# Notebook: redesigning a nanobody against a MYB3-like transcription factor

The target is the transcription factor MYB3-like, from Pentapetalae; the sequence used may be one domain of it.

Target sequence: MRKPCCDKEGTNKGAWSKQEDQKLIDYIHLHGEGCWRSLPKAAGLHRCGKSCRLRWINYLRPDIKRGNFAPDEEDLIIKLHALLGNRWSLIAGRLPGRTDNEVKNYWNSHIRRKLINMGIDPNNHKLYQTSPLLPHKFML

Starting binder, a nanobody numbered sequentially along the chain: QVQLQESGGGLVQAGGSLRLSCAASGNSVSNYIMGWYRQAPGKEREFVAGIVDSITIYADSVKGRFTISRDNAKNTVYLQMNSLKPEDTAVYYCAAGQPYSTKDYWGQGTQVTVSS

Predicted starting complex, target first:
């Protein structure tokens, strides 16, 4: 009997954590892309098979990472975006071998989050940081 | 703390040239991202030229006509504007900043007017 790989009870519903991502990556590295139905239990994940598959395909697959940007490229993208804004064709023109779509996608999928985690507004490249007392106001 | 002062604007005939200067004071800007922006009446401010490390970048509308340069000994950035067109008429602003900084610095602007 084939059961759905998704179980409403006992599965996590929120954003994927880094620990969950690593469990999925490690399992697939060792065992390959097998049956998605059985994967969550085998990998020690509290996610349904569909959730695991979507996470892998859209965010974790190595071929998504084939456009891996070097640290020098990433640093240059950040600096150029501070200067140019969302002018992706101008930014990509200074990155040999990169298209504007590649740079835009890397910005949206990686660099924005990195900057936000550092407390930096990716739209204007300024620290969100105010004094510790100010973040608790209405931000007005 | 950095203060920026633009100079070199003025009235020029179409086809002429101007050299804008952006003198920085208060701190060295040798490691700053430097840029020139312009705003014509009734238009949004637009990027003109910039310098990041050793890399110069230009808006398509000015490529081949404008050249940005930096003289670190004078703490000054220049915009050489050649083959000027009436469409280049605007207030030109110099800007300076560092990545991850809480503060960008702007000059007050210098008017460039290109007559036909």
């Amino acid at each position: 009997m084939r059961k759905p790989c998704c179980d409403k009870e006992g599965t996590n519903k929120g954003a994927w954590s880094k620990q969950e991502d690593q469990k999925l990556i490690d399992y697939i590295h060792l065992h390959g892309e097998g049956c998605w139905r059985s994967l969550p239990k085998a990998a020690g994940l509290h996610r349904c098979g569909k959730s695991c598959r979507l996470r892998w395909i859209n965010y974790l697959r190595p071929d998504i990472k084939r456009g891996n940007f070097a640290p020098d490229e990433e640093d240059l993208i950040i600096k150029l975006h501070a200067l140019l804004g969302n002018r992706w064709s101008l930014i990509a023109g200074r990155l040999p071998g990169r298209t504007d779509n590649e740079v835009k996608n890397y910005w949206n999928s990686h660099i924005r989050r990195k900057l936000i985690n550092m407390g930096i507004d990716p739209n204007n490249h300024k620290l969100y940081q105010t004094s510790p007392l100010l973040p608790h106001k209405f931000m007005l | 703390q950095v203060q920026l002062q633009e100079s070199g604007g003025g009235l020029v005939q179409a086809g002429g040239s101007l050299r804008l200067s952006c003198a920085a004071s208060g701190n060295s800007v040798s490691n700053y991202i430097m840029g020139w922006y312009r705003q014509a009446p009734g238009k949004e401010r637009e990027f003109v030229a910039g310098i990041v490390d050793s890399i110069t970048i230009y808006a398509d509308s000015v490529k081949g006509r404008f050249t940005i340069s930096r003289d670190n000994a004078k703490n000054t950035v220049y915009l050489q504007m050649n083959s000027l067109k009436p469409e280049d008429t605007a207030v030109y602003y110099c800007a300076a900043g560092q990545p991850y900084s809480t503060k960008d610095y702007w000059g007050q602007g210098t008017q460039v007017t290109v007559s036909s």

Every structure and every binding outcome reported here was computed; nothing was measured.

## Trial 1: P99L

The first change replaced a proline with leucine in CDR3 of the binder. The starting design had no pose that could be trusted, so no contact could be assigned to P99.

When P99L was modeled, the complex with the target was stabilized, a plain predicted gain. L99 became part of the reference.

In the new model, L99 lay against I78 and K79, neighbors on a target helix. Leucine offers a larger, more flexible greasy side chain than proline, which probably suited I78 and the carbon chain of K79.

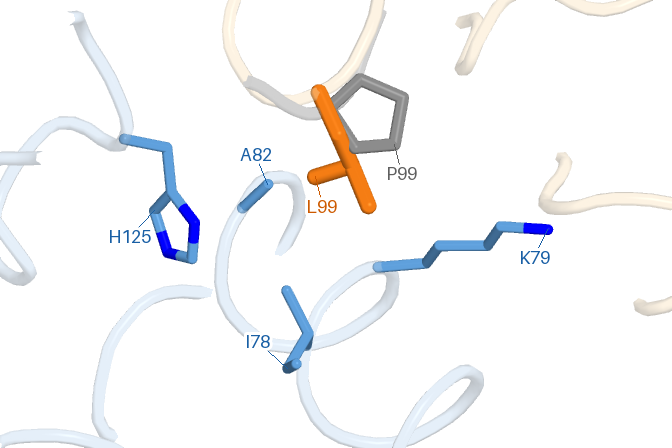
Close-up of P99L, with the old side chain in gray, the new one in orange and target residues I78, K79, A82 and H125 in blue. Each close-up shows one of several predicted models, with close polar atoms joined by dashes; some don't hold up in repeat predictions, and the text doesn't count them.

## Trial 2: Y58F

This change removed only the hydroxyl group from a tyrosine in CDR2. In the reference, Y58 sat at the margin of the interface and just grazed L90 of the target.

Y58F appears inconsequential for binding: the predicted ranking was about the same, and Y58 stayed in the reference.

F58 kept no lasting contact with the target. The hydroxyl had no recorded partner there, so its loss probably cost little.

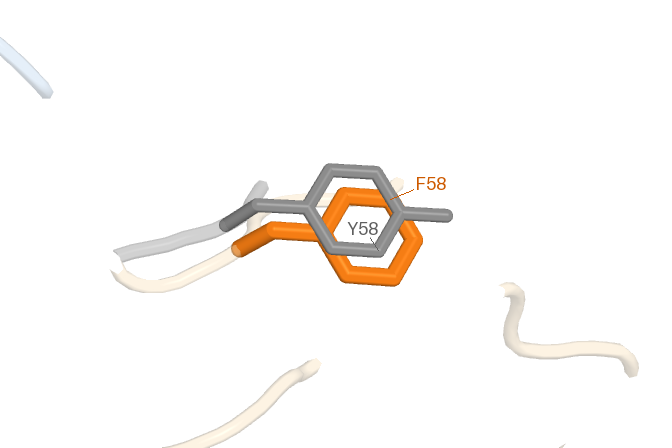
Close-up of Y58F; no target residue is close enough to be drawn.

## Trial 3: G35N and T56I

Two changes were made together. G35, in CDR1, lightly touched L83 on a target helix, and asparagine put a larger polar side chain there. T56, in CDR2, grazed R94, and isoleucine swapped its hydroxyl for a greasier side chain.

Verdict for the G35N, T56I variant: destabilizing for binding, by a plain predicted margin. Neither change was kept.

The model gave no dependable placement for N35 or I56, so the contacts could not explain the drop. Crowding from the larger side chain at 35 is one possibility, but the pair does not show which change did the harm.

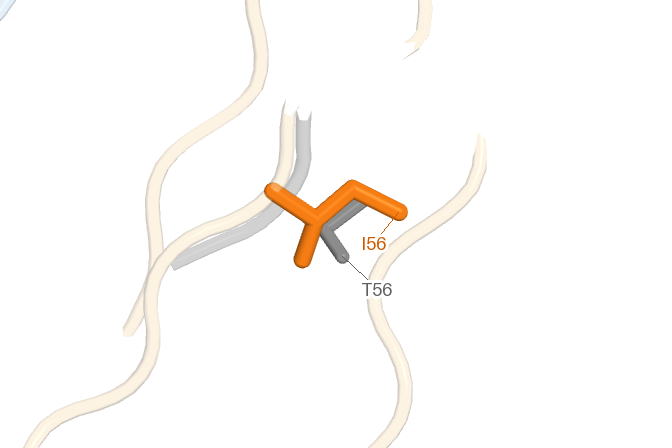
Close-up of T56I, with the variant laid onto the earlier design's pose; no target residue is close enough to be drawn.

## Trial 4: V52W

Here a medium-sized CDR2 valine became tryptophan, the bulkiest side chain. In the reference, V52 nestled among K79, L80 and L83 on the target helix.

So, the V52W variant versus the reference: the variant was predicted to bind far weaker. V52 stayed.

No reliable pose came with W52, so its new surroundings could not be read. Tryptophan is greasy too, which makes size the likelier problem: the space that held valine probably had no room for a large double ring.

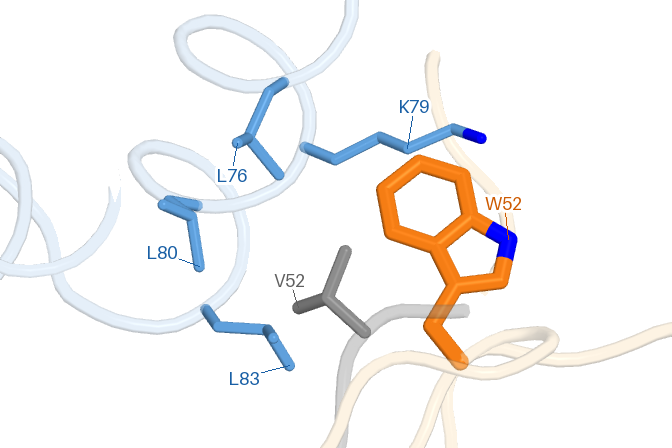
Close-up of V52W, with target residues L76, K79, L80 and L83.

## Trial 5: D53W and S101F

Both changes introduced large aromatic side chains. D53, in CDR2, formed a salt bridge with K79 of the target, although it also sat near the like-charged D75. S101, in CDR3, skimmed the loop residues H125, K126 and L127.

When D53W and S101F were modeled together, the complex with the target was strongly destabilized. The reference did not change.

Neither new aromatic side chain had a trustworthy position. Tryptophan carries no negative charge to pair with K79, and that loss may have contributed, but the bulk added at position 101 could also have done damage. The trial cannot separate them.

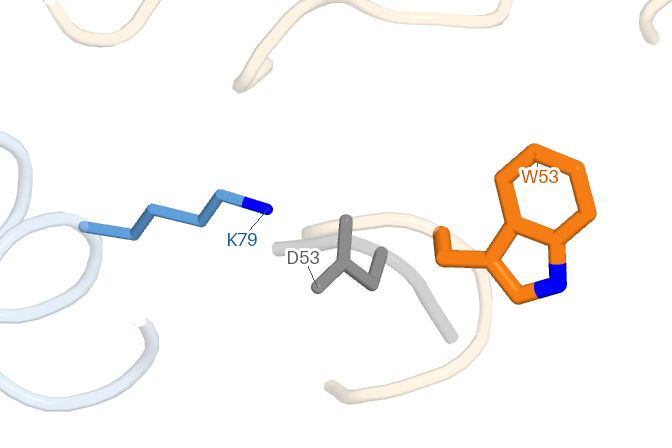
Close-up of D53W, with the variant laid onto the earlier design's pose and target residue K79 shown.

## Trial 6: G97L

This change gave a CDR3 glycine a full greasy side chain. G97 had made no lasting contact with the target in the reference.

G97L appears beneficial to binding, with a large predicted gain. L97 joined L99 in the reference.

L97 now rested on L83 of the target helix. Glycine has no side chain with which to cover a greasy surface, so the likely benefit came from burying leucine against leucine.

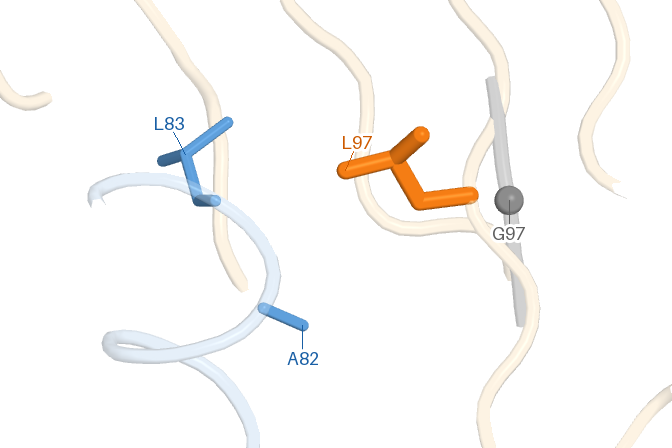
Close-up of G97L, with target residues A82 and L83.

## Trial 7: G50S and D53E

Two modest CDR2 changes were tried together. G50 lightly touched L83, and serine added a small polar side chain. D53 held its salt bridge with K79, and glutamate kept the negative charge but lengthened the arm carrying it.

Verdict for the G50S, D53E variant: destabilizing for binding, with a large predicted loss. Both original residues stayed.

The model placed neither S50 nor E53 dependably. Since E53 kept its charge, charge alone evidently did not secure the interface. The longer arm may have fitted poorly, or the extra atoms at position 50 may have interfered; the shares of blame remain unknown.

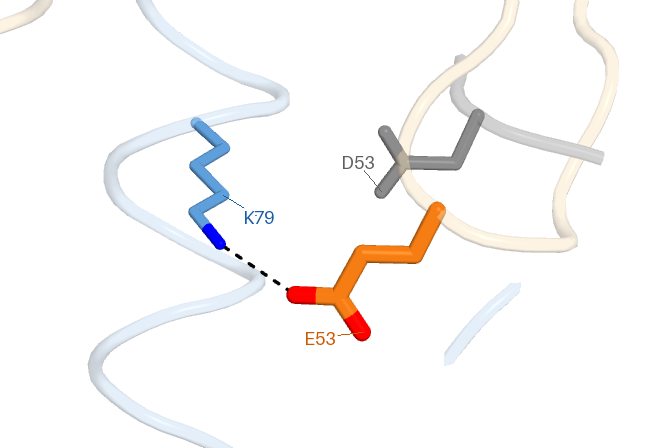
Close-up of D53E, with target residue K79.

## Trial 8: Y58V

Position 58 in CDR2 was tried again, this time with a smaller, non-aromatic side chain. Y58 still only skimmed L90 of the target.

So, the Y58V variant versus the reference: they were predicted to bind about the same. The reference kept Y58.

V58 had no lasting target contact, while the backbone of Q98 gained a hydrogen bond to K126. That gain brought no visible advantage. The aromatic ring at 58 seems to have contributed little, as would be expected of a side chain at the edge.

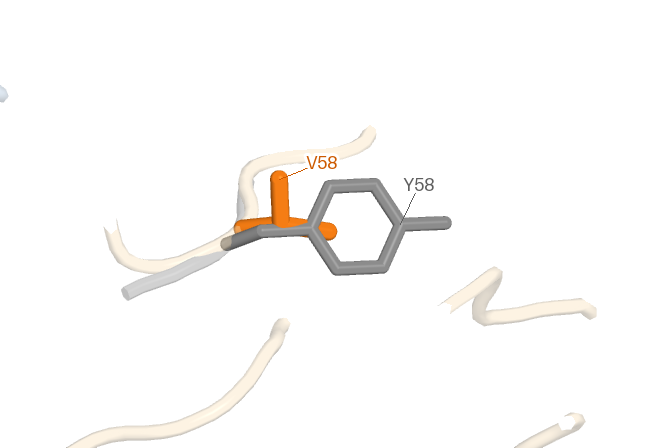
Close-up of Y58V; no target residue is close enough to be drawn.

## Trial 9: S101A

This change removed the hydroxyl from a CDR3 serine. The useful contact of S101 was made by its backbone, which was hydrogen-bonded to the backbone of L127 in a target loop.

When S101A was modeled, the complex with the target was essentially unaffected. S101 stayed in the reference.

A101 kept the same backbone bond, and the backbone of Q98 again gained one to K126. The likely reason for the small effect is that the contact at 101 did not depend on the serine side chain.

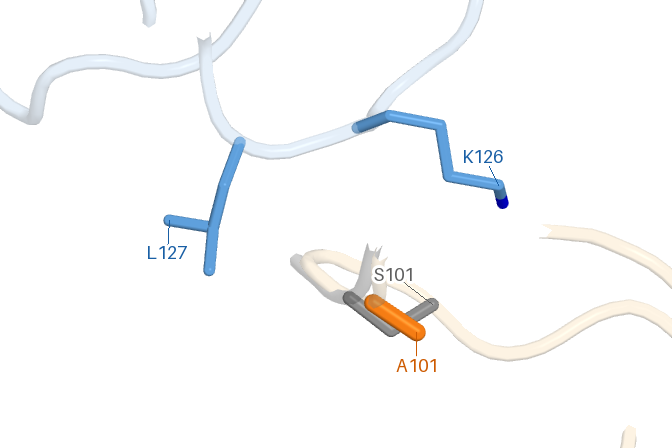
Close-up of S101A, with target residues K126 and L127.

## Trial 10: S54G and K103P

Two loop positions changed together. S54, in CDR2, had no lasting target contact. K103, in CDR3, brushed K126, a target residue of the same charge. The replacements were glycine, which is flexible, and proline, which is rigid and uncharged.

The S54G, K103P pair appears beneficial to binding, a plain predicted gain. Both changes were carried forward.

Direct contacts at the two positions hardly moved: G54 still had none, and P103 still brushed K126. Elsewhere, D53 came to lie along K79, the backbone of Q98 bonded to K126, and the backbone of Y100 paired with that of L127. In exchange, S101 lost its bond to L127, L99 left K79 and Y100 left I78. Removing a positive charge near K126 may have helped, but the trial does not divide the credit.

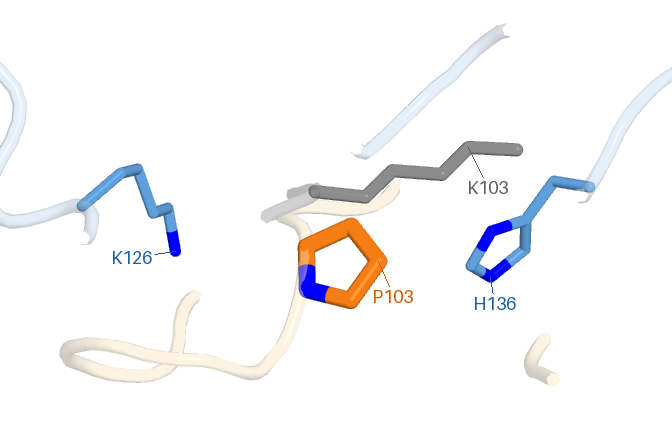
Close-up of K103P, with the old binder laid onto the new pose and target residues K126 and H136 shown.

## Trial 11: I57Y

An isoleucine in CDR2 became tyrosine, which is larger, aromatic and partly polar. In the reference, I57 covered L80, L84 and R94 of the target.

Verdict for the I57Y variant: destabilizing for binding, with a large predicted loss. I57 stayed.

Y57 still met L80 and R94, and it exchanged L84 for L83. Its neighbors fared worse: D53 no longer lay along K79, and I55 left both L76 and R94. The bulkier ring probably displaced the surrounding CDR2 contacts.

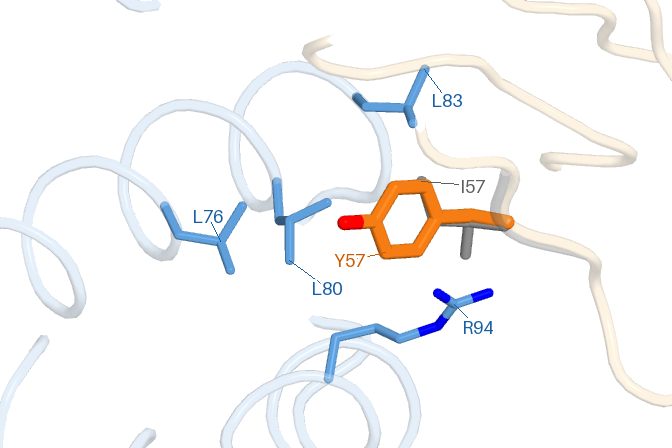
Close-up of I57Y, with the old binder laid onto the new pose and target residues L76, L80, L83 and R94 shown.

## Trial 12: L99N

This change made position 99 in CDR3 polar and slightly shorter. L99 now rested on I78 and H125 of the target.

So, the L99N variant versus the reference: the variant was predicted to bind far weaker. L99 stayed.

The whole pose shifted, and N99 merely grazed K79. Y100 gained a hydrogen bond to D75 and contact with D75 and I78, but L97 came away from L83, D53 from K79, and the Q98 backbone bond to K126 disappeared. A polar amide is probably a poor substitute for leucine beside I78.

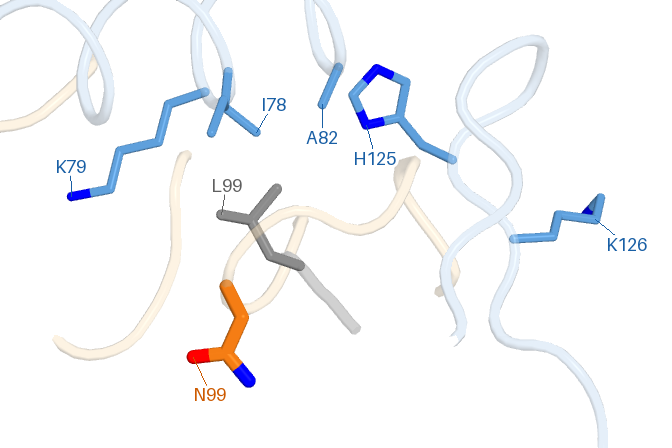
Close-up of L99N, with target residues I78, K79, A82, H125 and K126.

## Trial 13: L99Q

Glutamine was the next replacement for L99. It is polar like asparagine but longer, with a reach closer to that of leucine. The contacts at stake were again I78 and H125.

When L99Q was modeled, the complex with the target was strongly destabilized, and the reference was left alone.

Q99 lay along K79 instead of I78 and H125, and the backbone bond between Y100 and L127 was lost. Extra length did not rescue the polar side chain, which suggests that greasy character matters here.

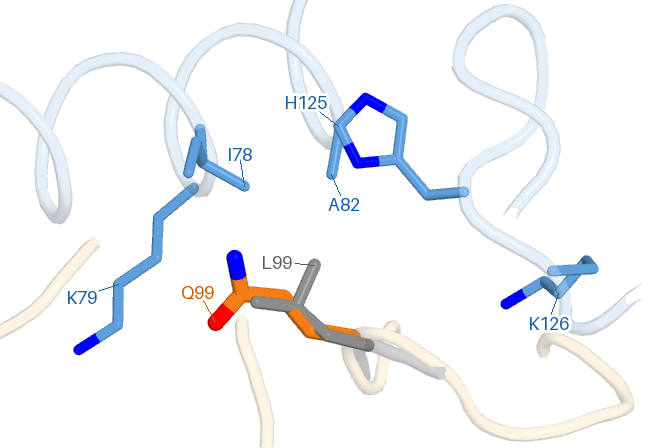
Close-up of L99Q, with target residues I78, K79, A82, H125 and K126.

## Trial 14: I33R

This change put a long, positively charged side chain in CDR1. I33 had rested on K79 and L83 of the target helix.

I33R appears detrimental to binding, and the predicted loss was large. I33 stayed.

R33 still lay along K79, but its positive charge was now close to the lysine's own, and the contact with L83 was gone. Repulsion between the like charges is the likely reason.

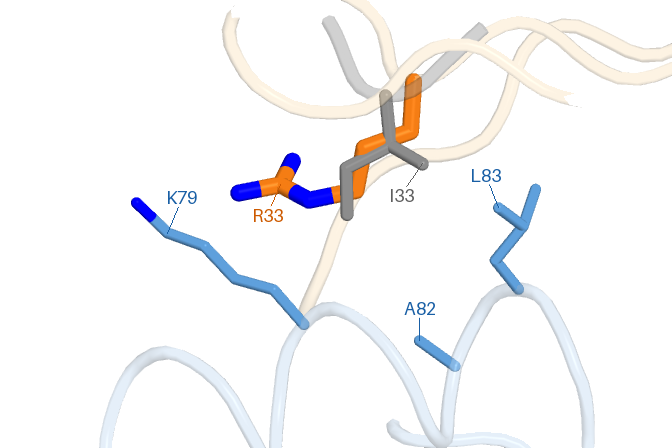
Close-up of I33R, with target residues K79, A82 and L83.

## Trial 15: L99P

Here position 99 returned to proline, the starting residue, within a binder that now carried the other accepted changes. L99 still covered I78 and H125.

Verdict for the L99P variant: destabilizing for binding, by a plain predicted margin. Leucine stayed.

P99 touched the same two target residues, so those contacts alone do not explain the loss. Y100 gained contact with I78, but its backbone bond to L127 disappeared, which may be part of the cost.

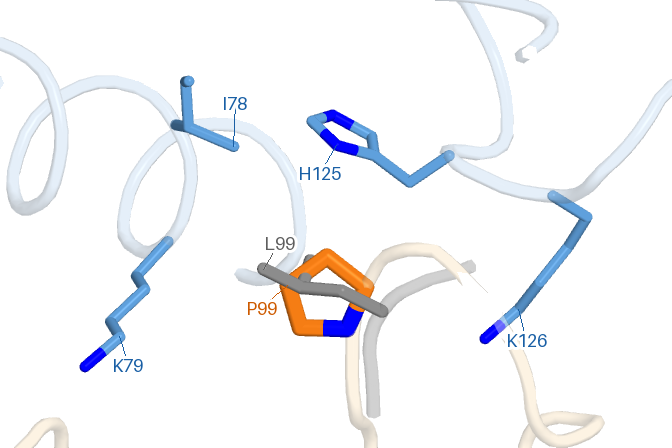
Close-up of L99P, with the old binder laid onto the new pose and target residues I78, K79, H125 and K126 shown.

## Trial 16: T56I and Y58F

These two CDR2 changes had each appeared before, though not together. In the reference, T56 grazed R94 and Y58 grazed L90, both on the target.

So, the T56I, Y58F variant versus the reference: they were predicted to bind about the same. Neither change was adopted.

I56 and F58 made the same slight contacts as the residues they replaced. Both positions lie at the edge, where losing a hydroxyl probably matters little.

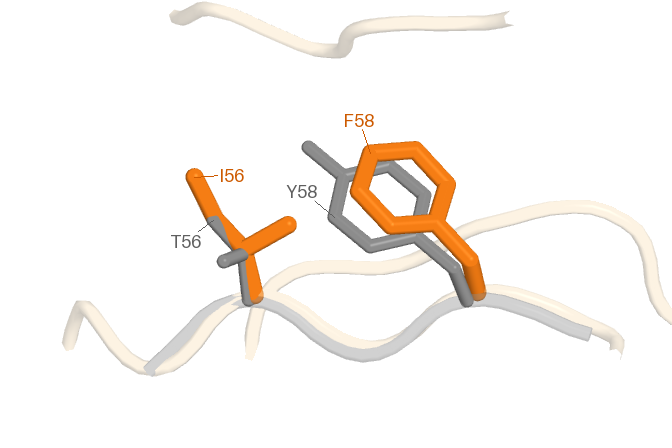
Close-up of T56I and Y58F; no target residue is close enough to be drawn.

## The final design

The last reference was the overall best. It carried P99L, G97L, S54G and K103P, and was predicted to bind far better than the starting design, with a confidently modeled interface.

Final binder: QVQLQESGGGLVQAGGSLRLSCAASGNSVSNYIMGWYRQAPGKEREFVAGIVDGITIYADSVKGRFTISRDNAKNTVYLQMNSLKPEDTAVYYCAALQLYSTPDYWGQGTQVTVSS

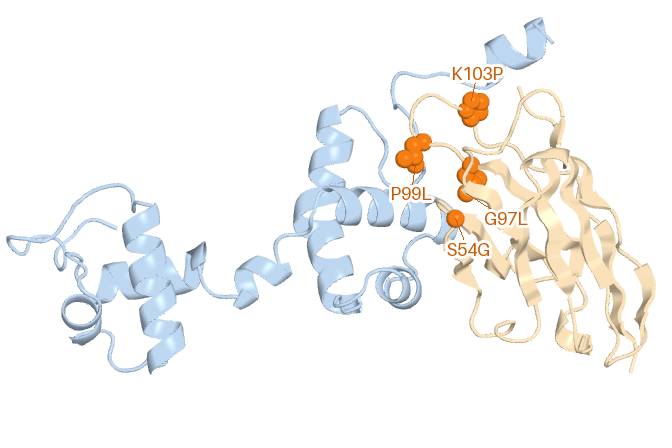
The whole final complex, with the target in pale blue, the binder in pale orange and the side chains that differ from the start as orange spheres.

## What this target wants from a binder

The predictions favor a greasy binder surface against the target helix residues L76, I78, L80, L83 and L84, bordered by a few well-placed polar contacts. In CDR1, I33 suited K79 and L83, while arginine there did not. In CDR2, V52, I55 and I57 supplied medium-sized greasy side chains; tryptophan at 52 and tyrosine at 57 were both predicted to be costly. I55 itself was never varied.

In CDR3, leucine was favored at 97 and 99. At 99, polar asparagine and glutamine fared far worse, and proline plainly worse even with its direct contacts intact. Around them, the backbones of Q98 and T102 bonded to K126, that of Y100 paired with H125 and L127, and the Y100 side chain rested on L115 and I120. D104 formed a salt bridge with K126. From the framework, F47 covered L83 and L84, and the Y37 side chain bonded to the backbone of L83.

D53 is best kept for its salt bridge with K79, though with some doubt, since both of its replacements were tested alongside another change. G35 and G50 also deserve caution for the same reason. T56I was harmless beside Y58F, which casts some suspicion on G35N in the earlier pair, although the reference had changed in between. The benefit of S54G and K103P likewise belongs to the pair.

Positions 56 and 58 tolerated the changes tried, as did S101 when changed to alanine, so they offer little to gain. The predictions favor spending effort on filling greasy gaps, as G97L did, while avoiding oversized rings in CDR2, polar side chains at 99 and positive charge beside K79.